# A helical minibinder for a nuclear transport factor 2 family protein

Target, a nuclear transport factor 2 family protein from a Deltaproteobacteria bacterium: MNPRKKKPLDRSRQVRSTSEVFQDHLQKRKASALEEDIQDNYDENIVLLTCIGIYRGHDGVRESAKVLTESLPNSDFEYYNELVDGEFAFLEWRAFSDHKEVKEGADSFVIRGGKIVAQSIHYKVHPRTD

Starting binder: SFEALAEKVREFFRAAGASGRLARAFLESRDSPSKAIHILFLAAWSYRERVEEEGEEELEEELREKVEEALEYLREKGVSSSDSYYEALFGRR

A model of the two together, with the target as the first chain:
């Protein structure tokens, strides 16, 4: 019987799974690598829904990220629930800065063809009391 | 009822090829209508795309009616989000 070694997947040339895109997105956002996240993980026609409006395209993602950063400067993020199911991902998170926090943030993602094509984000910023 | 809505969410995800784990997450978000609405959005978004690929206008009308019912139910439960979810799903329809 000829032993056959399976060829390793060339991840730079194949469509990434939903889980791979989702995890890379989380890693890059936690590392403050917004532009790498956008280039690697977001579809050019992304639709990003928030409770304050709809953002579209990569510029929409930049604008939404700017709003979050301005609301929570120098914040630490904690991802405490992560779920992947088919082409979908769901995330629950907290964030803390010196003066403000998000207690229950949530994101949902549609990931298709190795890119995020739709996302919904909800969070509310509260003053910290300590 | 919230359980009837959760079954519709499960139907939307199943049609989109999901296993139902997000439909369970939807049901578990009963006390967080704001989280529930965006899981509904993902389900409806993905289902709408598949209906559009198949070109079935009657199915799109049924989807619109079910989403409108779901949004109204969630609004009654205290979700005060704008109608931007509806706009994102259906545009100016």
């Amino acid at each position: 019987m000829n032993p056959r070694k399976k060829k390793p997947l060339d991840r730079s040339r194949q469509v990434r799974s939903t889980s791979e895109v989702f995890q890379d997105h989380l890693q890059k956002r936690k590392a403050s690598a917004l532009e790498e996240d956008i280039q690697d993980n977001y579809d050019e026609n992304i639709v990003l829904l928030t409770c304050i409006g709809i953002y579209r395209g990569h510029d929409g993602v930049r604008e939404s990220a700017k709003v979050l950063t301005e609301s929570l400067p120098n914040s630490d993020f904690e991802y405490y629930n992560e779920l992947v199911d088919g082409e979908f991902a769901f995330l629950e998170w907290r964030a803390f800065s010196d003066h403000k926090e998000v207690k229950e943030g949530a994101d949902s993602f549609v990931i298709r063809g190795g890119k995020i094509v739709a996302q919904s984000i909800h969070y509310k910023v509260h003053p910290r009391t300590d | 009822s919230f359980e009837a809505l959760a079954e519709k969410v499960r139907e939307f995800f199943r049609a989109a090829g999901a296993s139902g784990r997000l439909a369970r997450a939807f049901l578990e978000s009963r006390d967080s209508p704001s989280k529930a609405i965006h899981i509904l959005f993902l389900a409806a978004w993905s289902y709408r795309e598949r209906v559009e690929e198949e070109g079935e206008e009657e199915l799109e009308e049924e989807l619109r009616e079910k989403v409108e019912e779901a949004l109204e139910y969630l609004r009654e439960k205290g979700v005060s989000s704008s109608d931007s979810y509806y706009e994102a799903l259906f545009g100016r329809r």

The site lay mostly on the target's strands. It combined nonpolar side chains (Val47, Leu49, Ile54, Leu83, Phe88, Phe90, Val110) with polar ones (Ser108, Ser120, His122) and charges (Asp85, Glu92, Arg112). Binder helix 3 crossed the middle, with helices 1 and 2 on one side and helix 5 on the other.

All structures were predicted, and every effect on binding was judged from a model's scoring of the interface, not from experiment. Each candidate was made from, and compared with, the best design so far, called the parent sequence. Replacements always refer to the binder.

## Helices 2 and 3 and their surroundings

Ala25Asn/Trp45His was inferior to the starting sequence by the score. Ala25 had only grazed target Leu83, whereas Trp45 had covered target Val47, Val110 and Ala118. The candidate could not be placed reliably. A smaller, more polar ring may have suited that nonpolar patch poorly, although the two replacements were not separated.

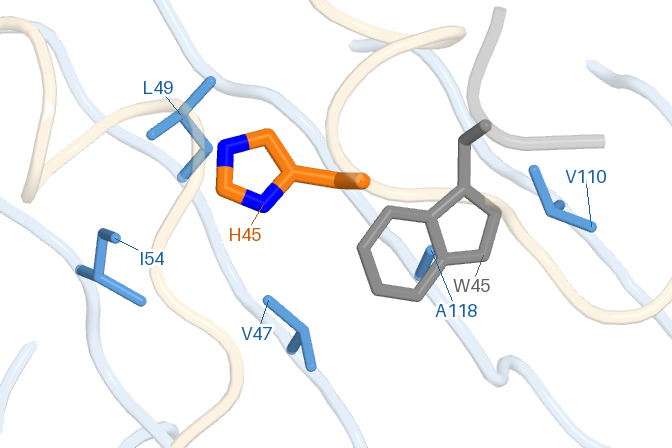
Trp45His overlaid on the earlier pose near target Val47, Val110 and Ala118, with the old side chain gray, the new one orange and target residues blue. In every panel, a dashed line is a polar contact in that particular model; the discussion ignores those that don't recur across predictions.

Leu22Phe also gave an inferior score. Leu22 had rested against target Leu83, Asp85 and Phe88, with its backbone hydrogen-bonded to Asp85. No dependable pose emerged for phenylalanine, suggesting that shape mattered here as well as hydrophobicity.

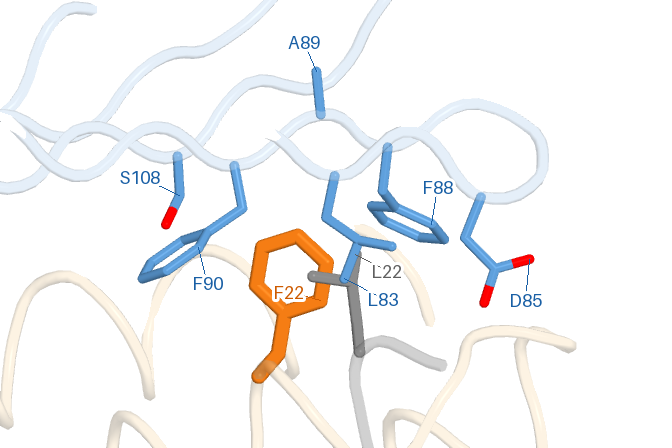
Leu22Phe beside target Leu83, Asp85 and Phe88.

Ile39Lys/Tyr85His scored as inferior. Ile39 had lightly touched target Phe90, and Tyr85, on helix 5, had lain against target Leu49. The new binding mode was uncertain, and either the added charge or the smaller ring could have been responsible.

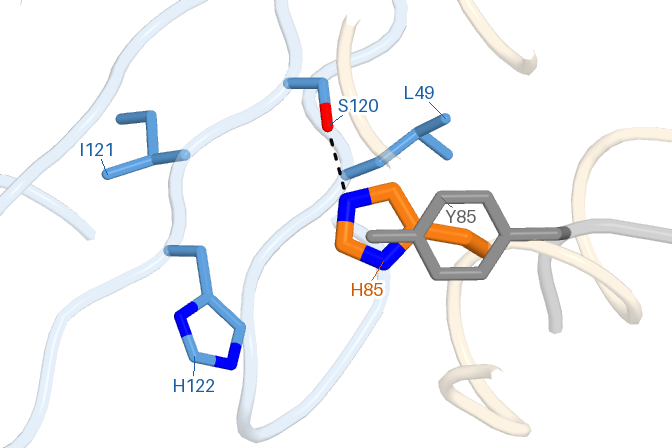
Tyr85His near target Leu49, Ser120 and His122.

The score rated Ala18Lys/Ser46Gln inferior as well. Both original residues had contacted target Phe88, with Ala18 also meeting target Asp85 and Ser46 hydrogen-bonding to target Glu87. The longer side chains may have lacked room, but no reliable pose was available to show this.

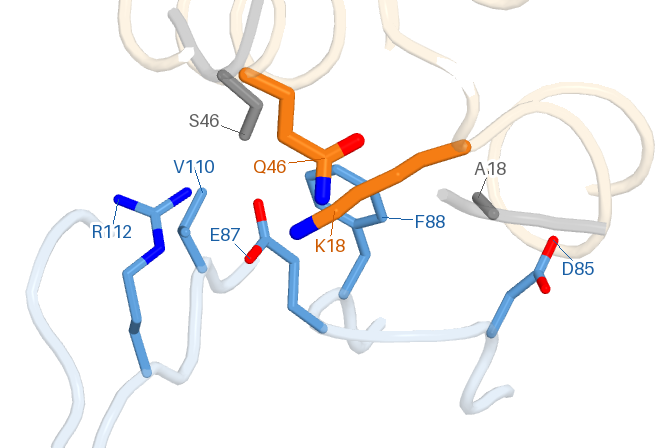
Ala18Lys/Ser46Gln overlaid on the earlier pose near target Asp85, Glu87 and Phe88.

## Helix 5 and the central strands

Ala88Val was far superior by the score and became the parent sequence. Alanine had scarcely reached target Ile54, whereas valine packed against target Val47, Leu49 and Ile54. Its two extra methyl groups probably filled an underused hydrophobic space. Elsewhere, binder Lys35 added packing against target Glu92, and binder Arg21 lost a backbone hydrogen bond to target Asp85.

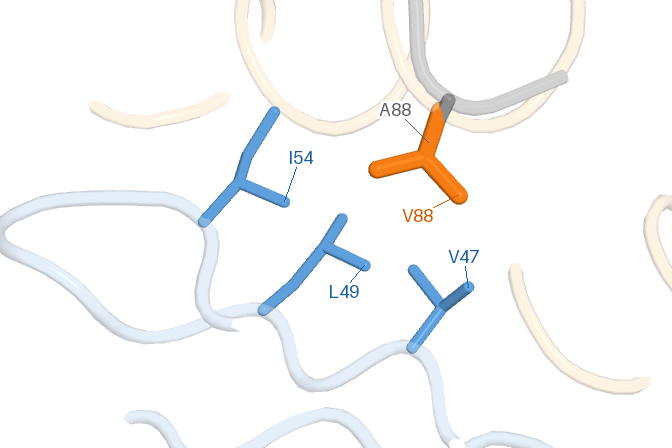
Ala88Val with target Val47, Leu49 and Ile54.

Leu22Arg/Leu42Arg/Tyr85Ala proved far inferior and had no trustworthy pose. It altered three packing residues: Leu22 on target Leu83 and Phe88, Leu42 on target Phe88, Ser108 and Phe109, and Tyr85 on target Leu49 and Ser120. Placing two charges against largely nonpolar surfaces while removing a ring was a plausible combined cause.

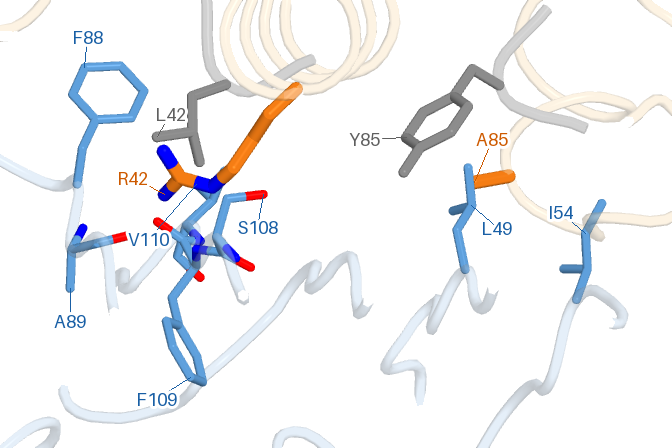
Leu42Arg/Tyr85Ala overlaid on the earlier pose near target Leu49, Phe88 and Phe109.

For Phe41Tyr/Glu49Lys/Glu87Trp, the score was far inferior. Phe41 had contacted target Leu49, Ala118 and Ser120, Glu49 had formed a salt bridge with target Arg112, and binder Glu87 had leaned on target Ile54. The complex was unresolved. Lysine would be expected to repel Arg112, but the added hydroxyl and bulky indole could also have contributed.

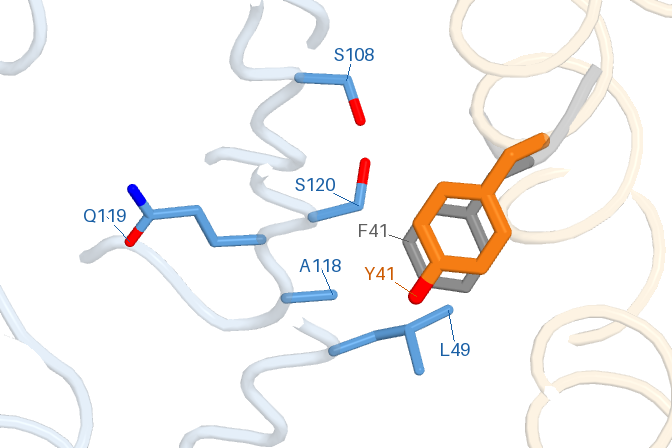
Phe41Tyr near target Leu49, Ala118 and Ser120.

Ser32Ala/Leu42Asn likewise came out far inferior, without a dependable pose. Ser32 had only brushed target Glu104, while Leu42 had sat centrally on target Phe88, Ser108 and Phe109. Exchanging that hydrocarbon for a polar amide seemed the likelier cause.

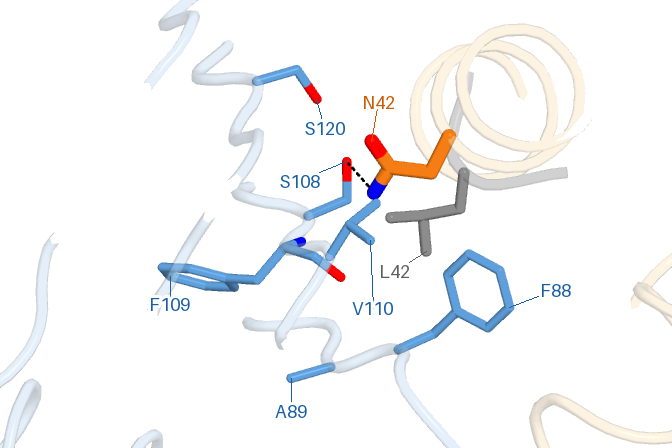
Leu42Asn near target Phe88, Ser108 and Phe109.

Tyr85His alone was inferior by the score. Tyrosine had packed against target Leu49 and Ser120. Histidine kept the Leu49 contact and hydrogen-bonded to Ser120, while binder Phe41 lost contact with target Ala118. The new bond apparently did not compensate for the smaller packing surface.

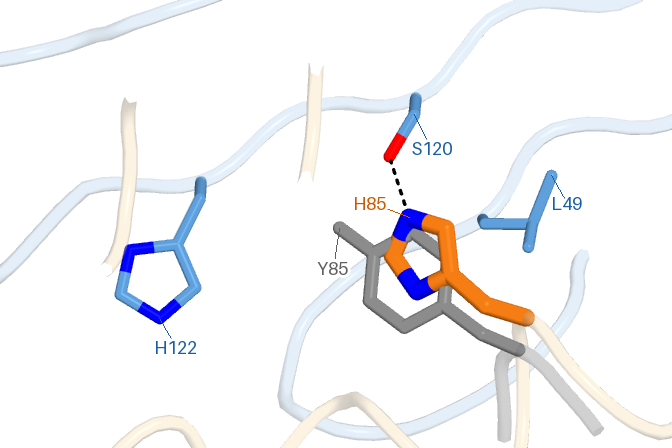
Tyr85His with target Leu49, Ser120 and His122.

## The edges of the site

Ser19Ala/Lys35Leu received a far inferior score, and its placement was uncertain. Ser19 had hydrogen-bonded to target Asp85 through both side chain and backbone. Lys35 had lain against target Phe90 and formed a salt bridge with target Glu92. Neither new side chain could supply a polar partner for these acids, which may explain the result.

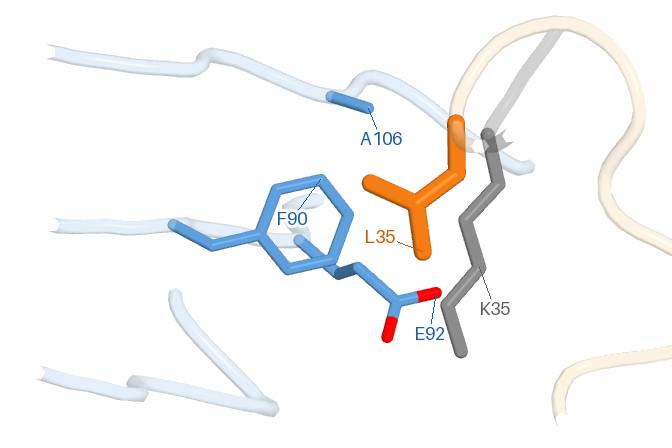
Lys35Leu overlaid on the earlier pose near target Phe90, Glu92 and Ala106.

Phe13Tyr/Ala16Gln/Ser81Asn was judged far inferior. Phe13 had packed against target Phe88, Ala16 had just touched it, and Ser81 had contacted target Cys51. All three replacements added bulk and polar atoms, but without a reliable structure none could be singled out.

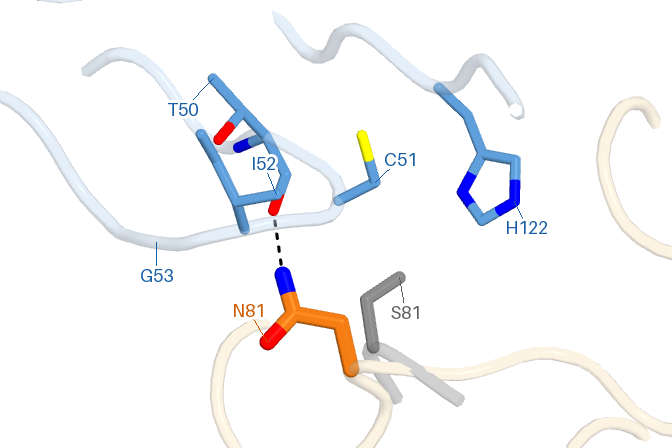
Ser81Asn near target Cys51, Ile52 and His122.

Ser29Leu/Ser84Arg/Glu87Val scored as far superior and was carried forward. Ser29 had made no consistent target contact, whereas leucine reached target Phe90. Ser84 had contacted only target Ile54, whereas arginine extended along target Leu49, Ile52, Gly53 and Ile54 and hydrogen-bonded to the backbone of target Cys51. Val87 kept glutamate's contact with Ile54 without the charge.

Together these gains apparently outweighed a few lost contacts, including that of binder Phe41 with target Leu49. This candidate did not resolve their individual shares.

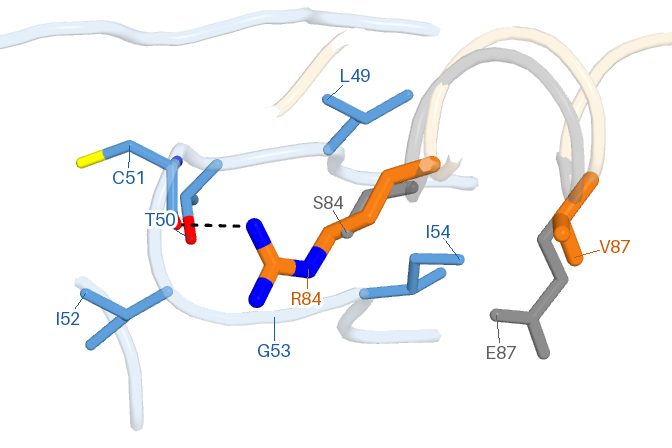
Ser84Arg/Glu87Val with target Leu49, Cys51, Ile52 and Ile54.

Ser19His/Arg21Tyr/Leu22Lys was far inferior to the new parent sequence. All three original residues had hydrogen-bonded to target Asp85, and Arg21 also to the backbone of target Val84. Arg21 and Leu22 had additionally covered target Leu83. The candidate lacked a credible pose, consistent with disruption of this closely fitted cluster.

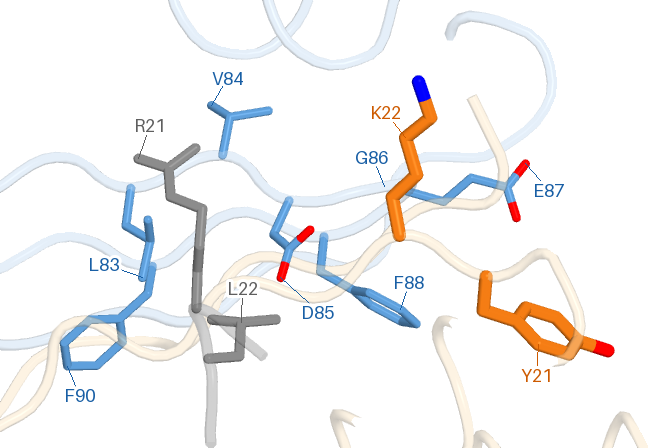
Arg21Tyr/Leu22Lys overlaid on the earlier pose near target Leu83, Val84, Asp85 and Phe88.

Ala16Gly/Ala25Gln was superior by the score and became the parent sequence. Position 16 had no persistent target contact before or after. At position 25, a marginal contact with target Leu83 became packing against target Leu83 and Phe90, plus a hydrogen bond to target Asn81. Glutamine's reach offered the more visible explanation, although it was not tested alone.

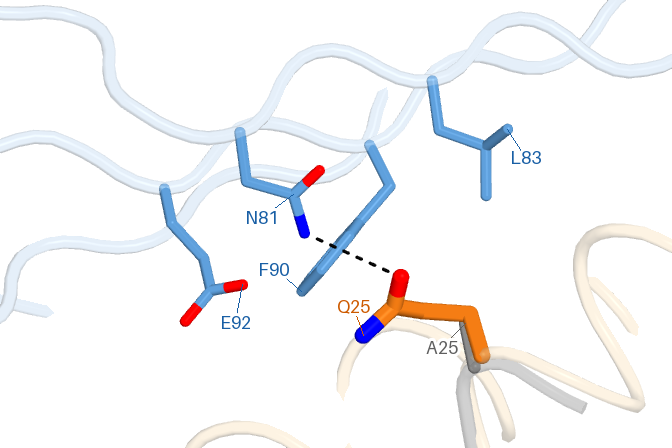
Ala25Gln with target Asn81, Leu83 and Phe90.

Gly16Ala/Arg21Lys/Tyr85His returned a far inferior score. Ala16 gained contact with target Phe88. Lys21 kept the hydrogen bond to the backbone of target Val84, but lost arginine's packing on target Leu83 and its backbone bond to target Asp85. His85 retained target Leu49 and bonded to target Ser120, but gave up the packing and hydrogen bond that tyrosine now made with target His122. Since Tyr85His had been unfavorable alone, it probably accounted for part of the decline.

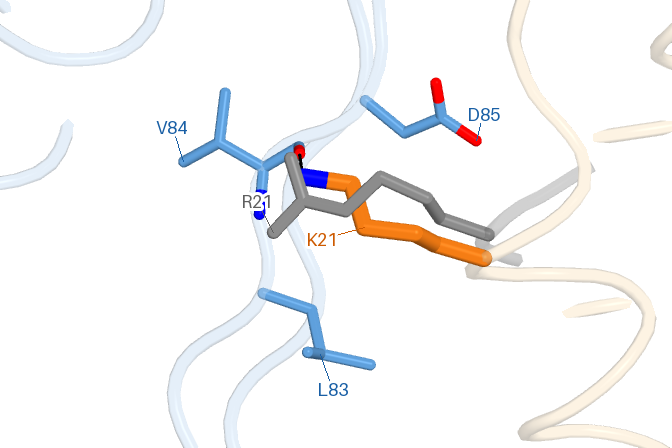
Arg21Lys with target Leu83, Val84 and Asp85.

## The middle of the sheet and the Cys51 loop

His38Arg was far inferior by the score. Histidine had fitted among target Phe90, Ala106, Asp107, Ser108, Ser120, Ile121 and His122, with hydrogen bonds to Ala106, Ser108 and Ser120. Arginine kept the Ser108 bond and reached the Ile121 backbone, but lost the Ala106 and Ser120 bonds and much of the packing. A compact polar ring appeared to suit this recess better than a long charged chain.

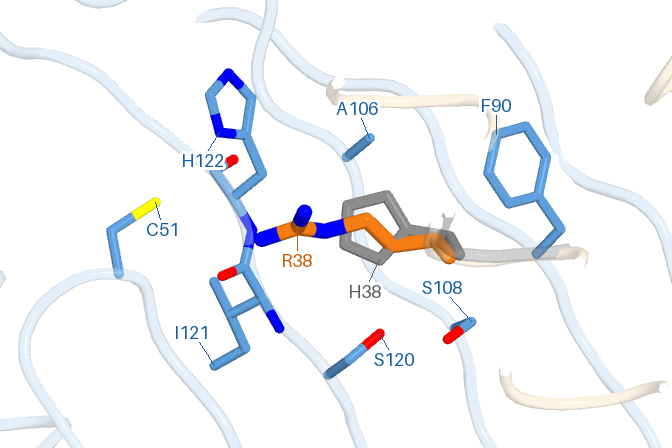
His38Arg among target Phe90, Ala106, Ser108, Ser120 and His122.

The score for Leu42Ala was also far inferior. Leucine had packed against target Phe88, Ser108 and Phe109, which alanine barely reached. Binder His38 also lost its contacts with target Phe90 and Ala106, and new hydrogen bonds from binder Ser46 to target Glu87 and Arg112 did not make up the difference. Along with the arginine and asparagine candidates, this suggested a need for nonpolar bulk at position 42.

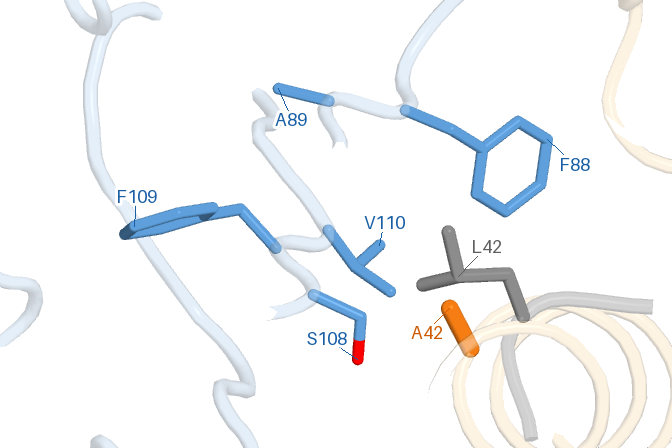
Leu42Ala with target Phe88, Ser108 and Phe109.

Arg84Ser, which restored the starting residue, scored as far inferior. Arginine had bonded to the backbone of target Cys51 and lain along target Ile52, Gly53 and Ile54. With serine, presumably too short to span this loop, the pose became unreliable. This isolated Arg84 as an important contributor in the parent sequence.

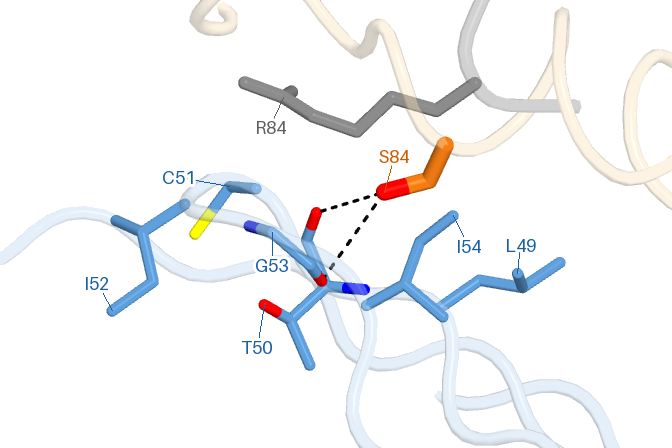
Arg84Ser near target Cys51, Ile52, Gly53 and Ile54.

## The interface as a whole

The best design carried Ala16Gly/Ala25Gln/Ser29Leu/Ser84Arg/Glu87Val/Ala88Val. It was far superior to the start by the score, and its interface was predicted with confidence.

Final binder: SFEALAEKVREFFRAGGASGRLARQFLELRDSPSKAIHILFLAAWSYRERVEEEGEEELEEELREKVEEALEYLREKGVSSSDRYYVVLFGRR

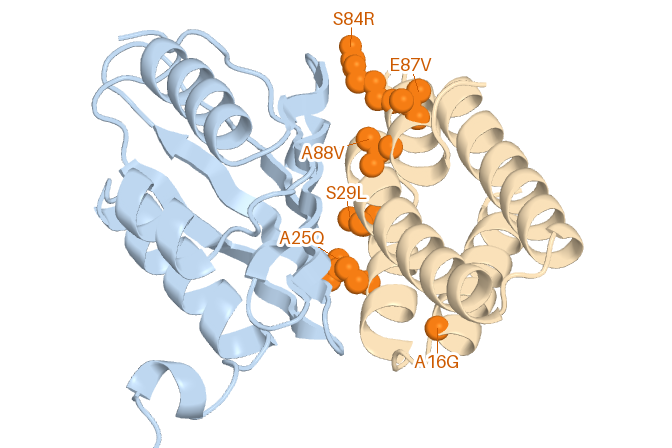
The final complex, with the target pale blue, the binder pale orange and side chains that differ from the start as orange spheres.

At the center, the predictions favored a compact hydrogen-bonding ring at binder position 38 and leucine at 42, with Trp45 covering target Val47, Val110 and Ala118. On helix 5 they favored valine at 88 for the patch formed by target Val47, Leu49 and Ile54, tyrosine over histidine at 85, and arginine at 84 to reach the Cys51 loop. On helix 2 they favored leucine over phenylalanine at 22.

Evidence for the remaining positions came only from combined replacements. It supported Gln25, Leu29 and Val87 for extending or keeping nonpolar contact. It also supported polar partners for the target's charges: Ser19 and Arg21 for Asp85, Lys35 for Glu92, and Glu49 for Arg112.

The predictions disfavored shrinking well-packed side chains, placing charges on nonpolar patches and removing partners for charged target residues. Added bulk was associated with better predicted binding where a small residue had left nearby target surface uncovered, rather than where the fit was already close.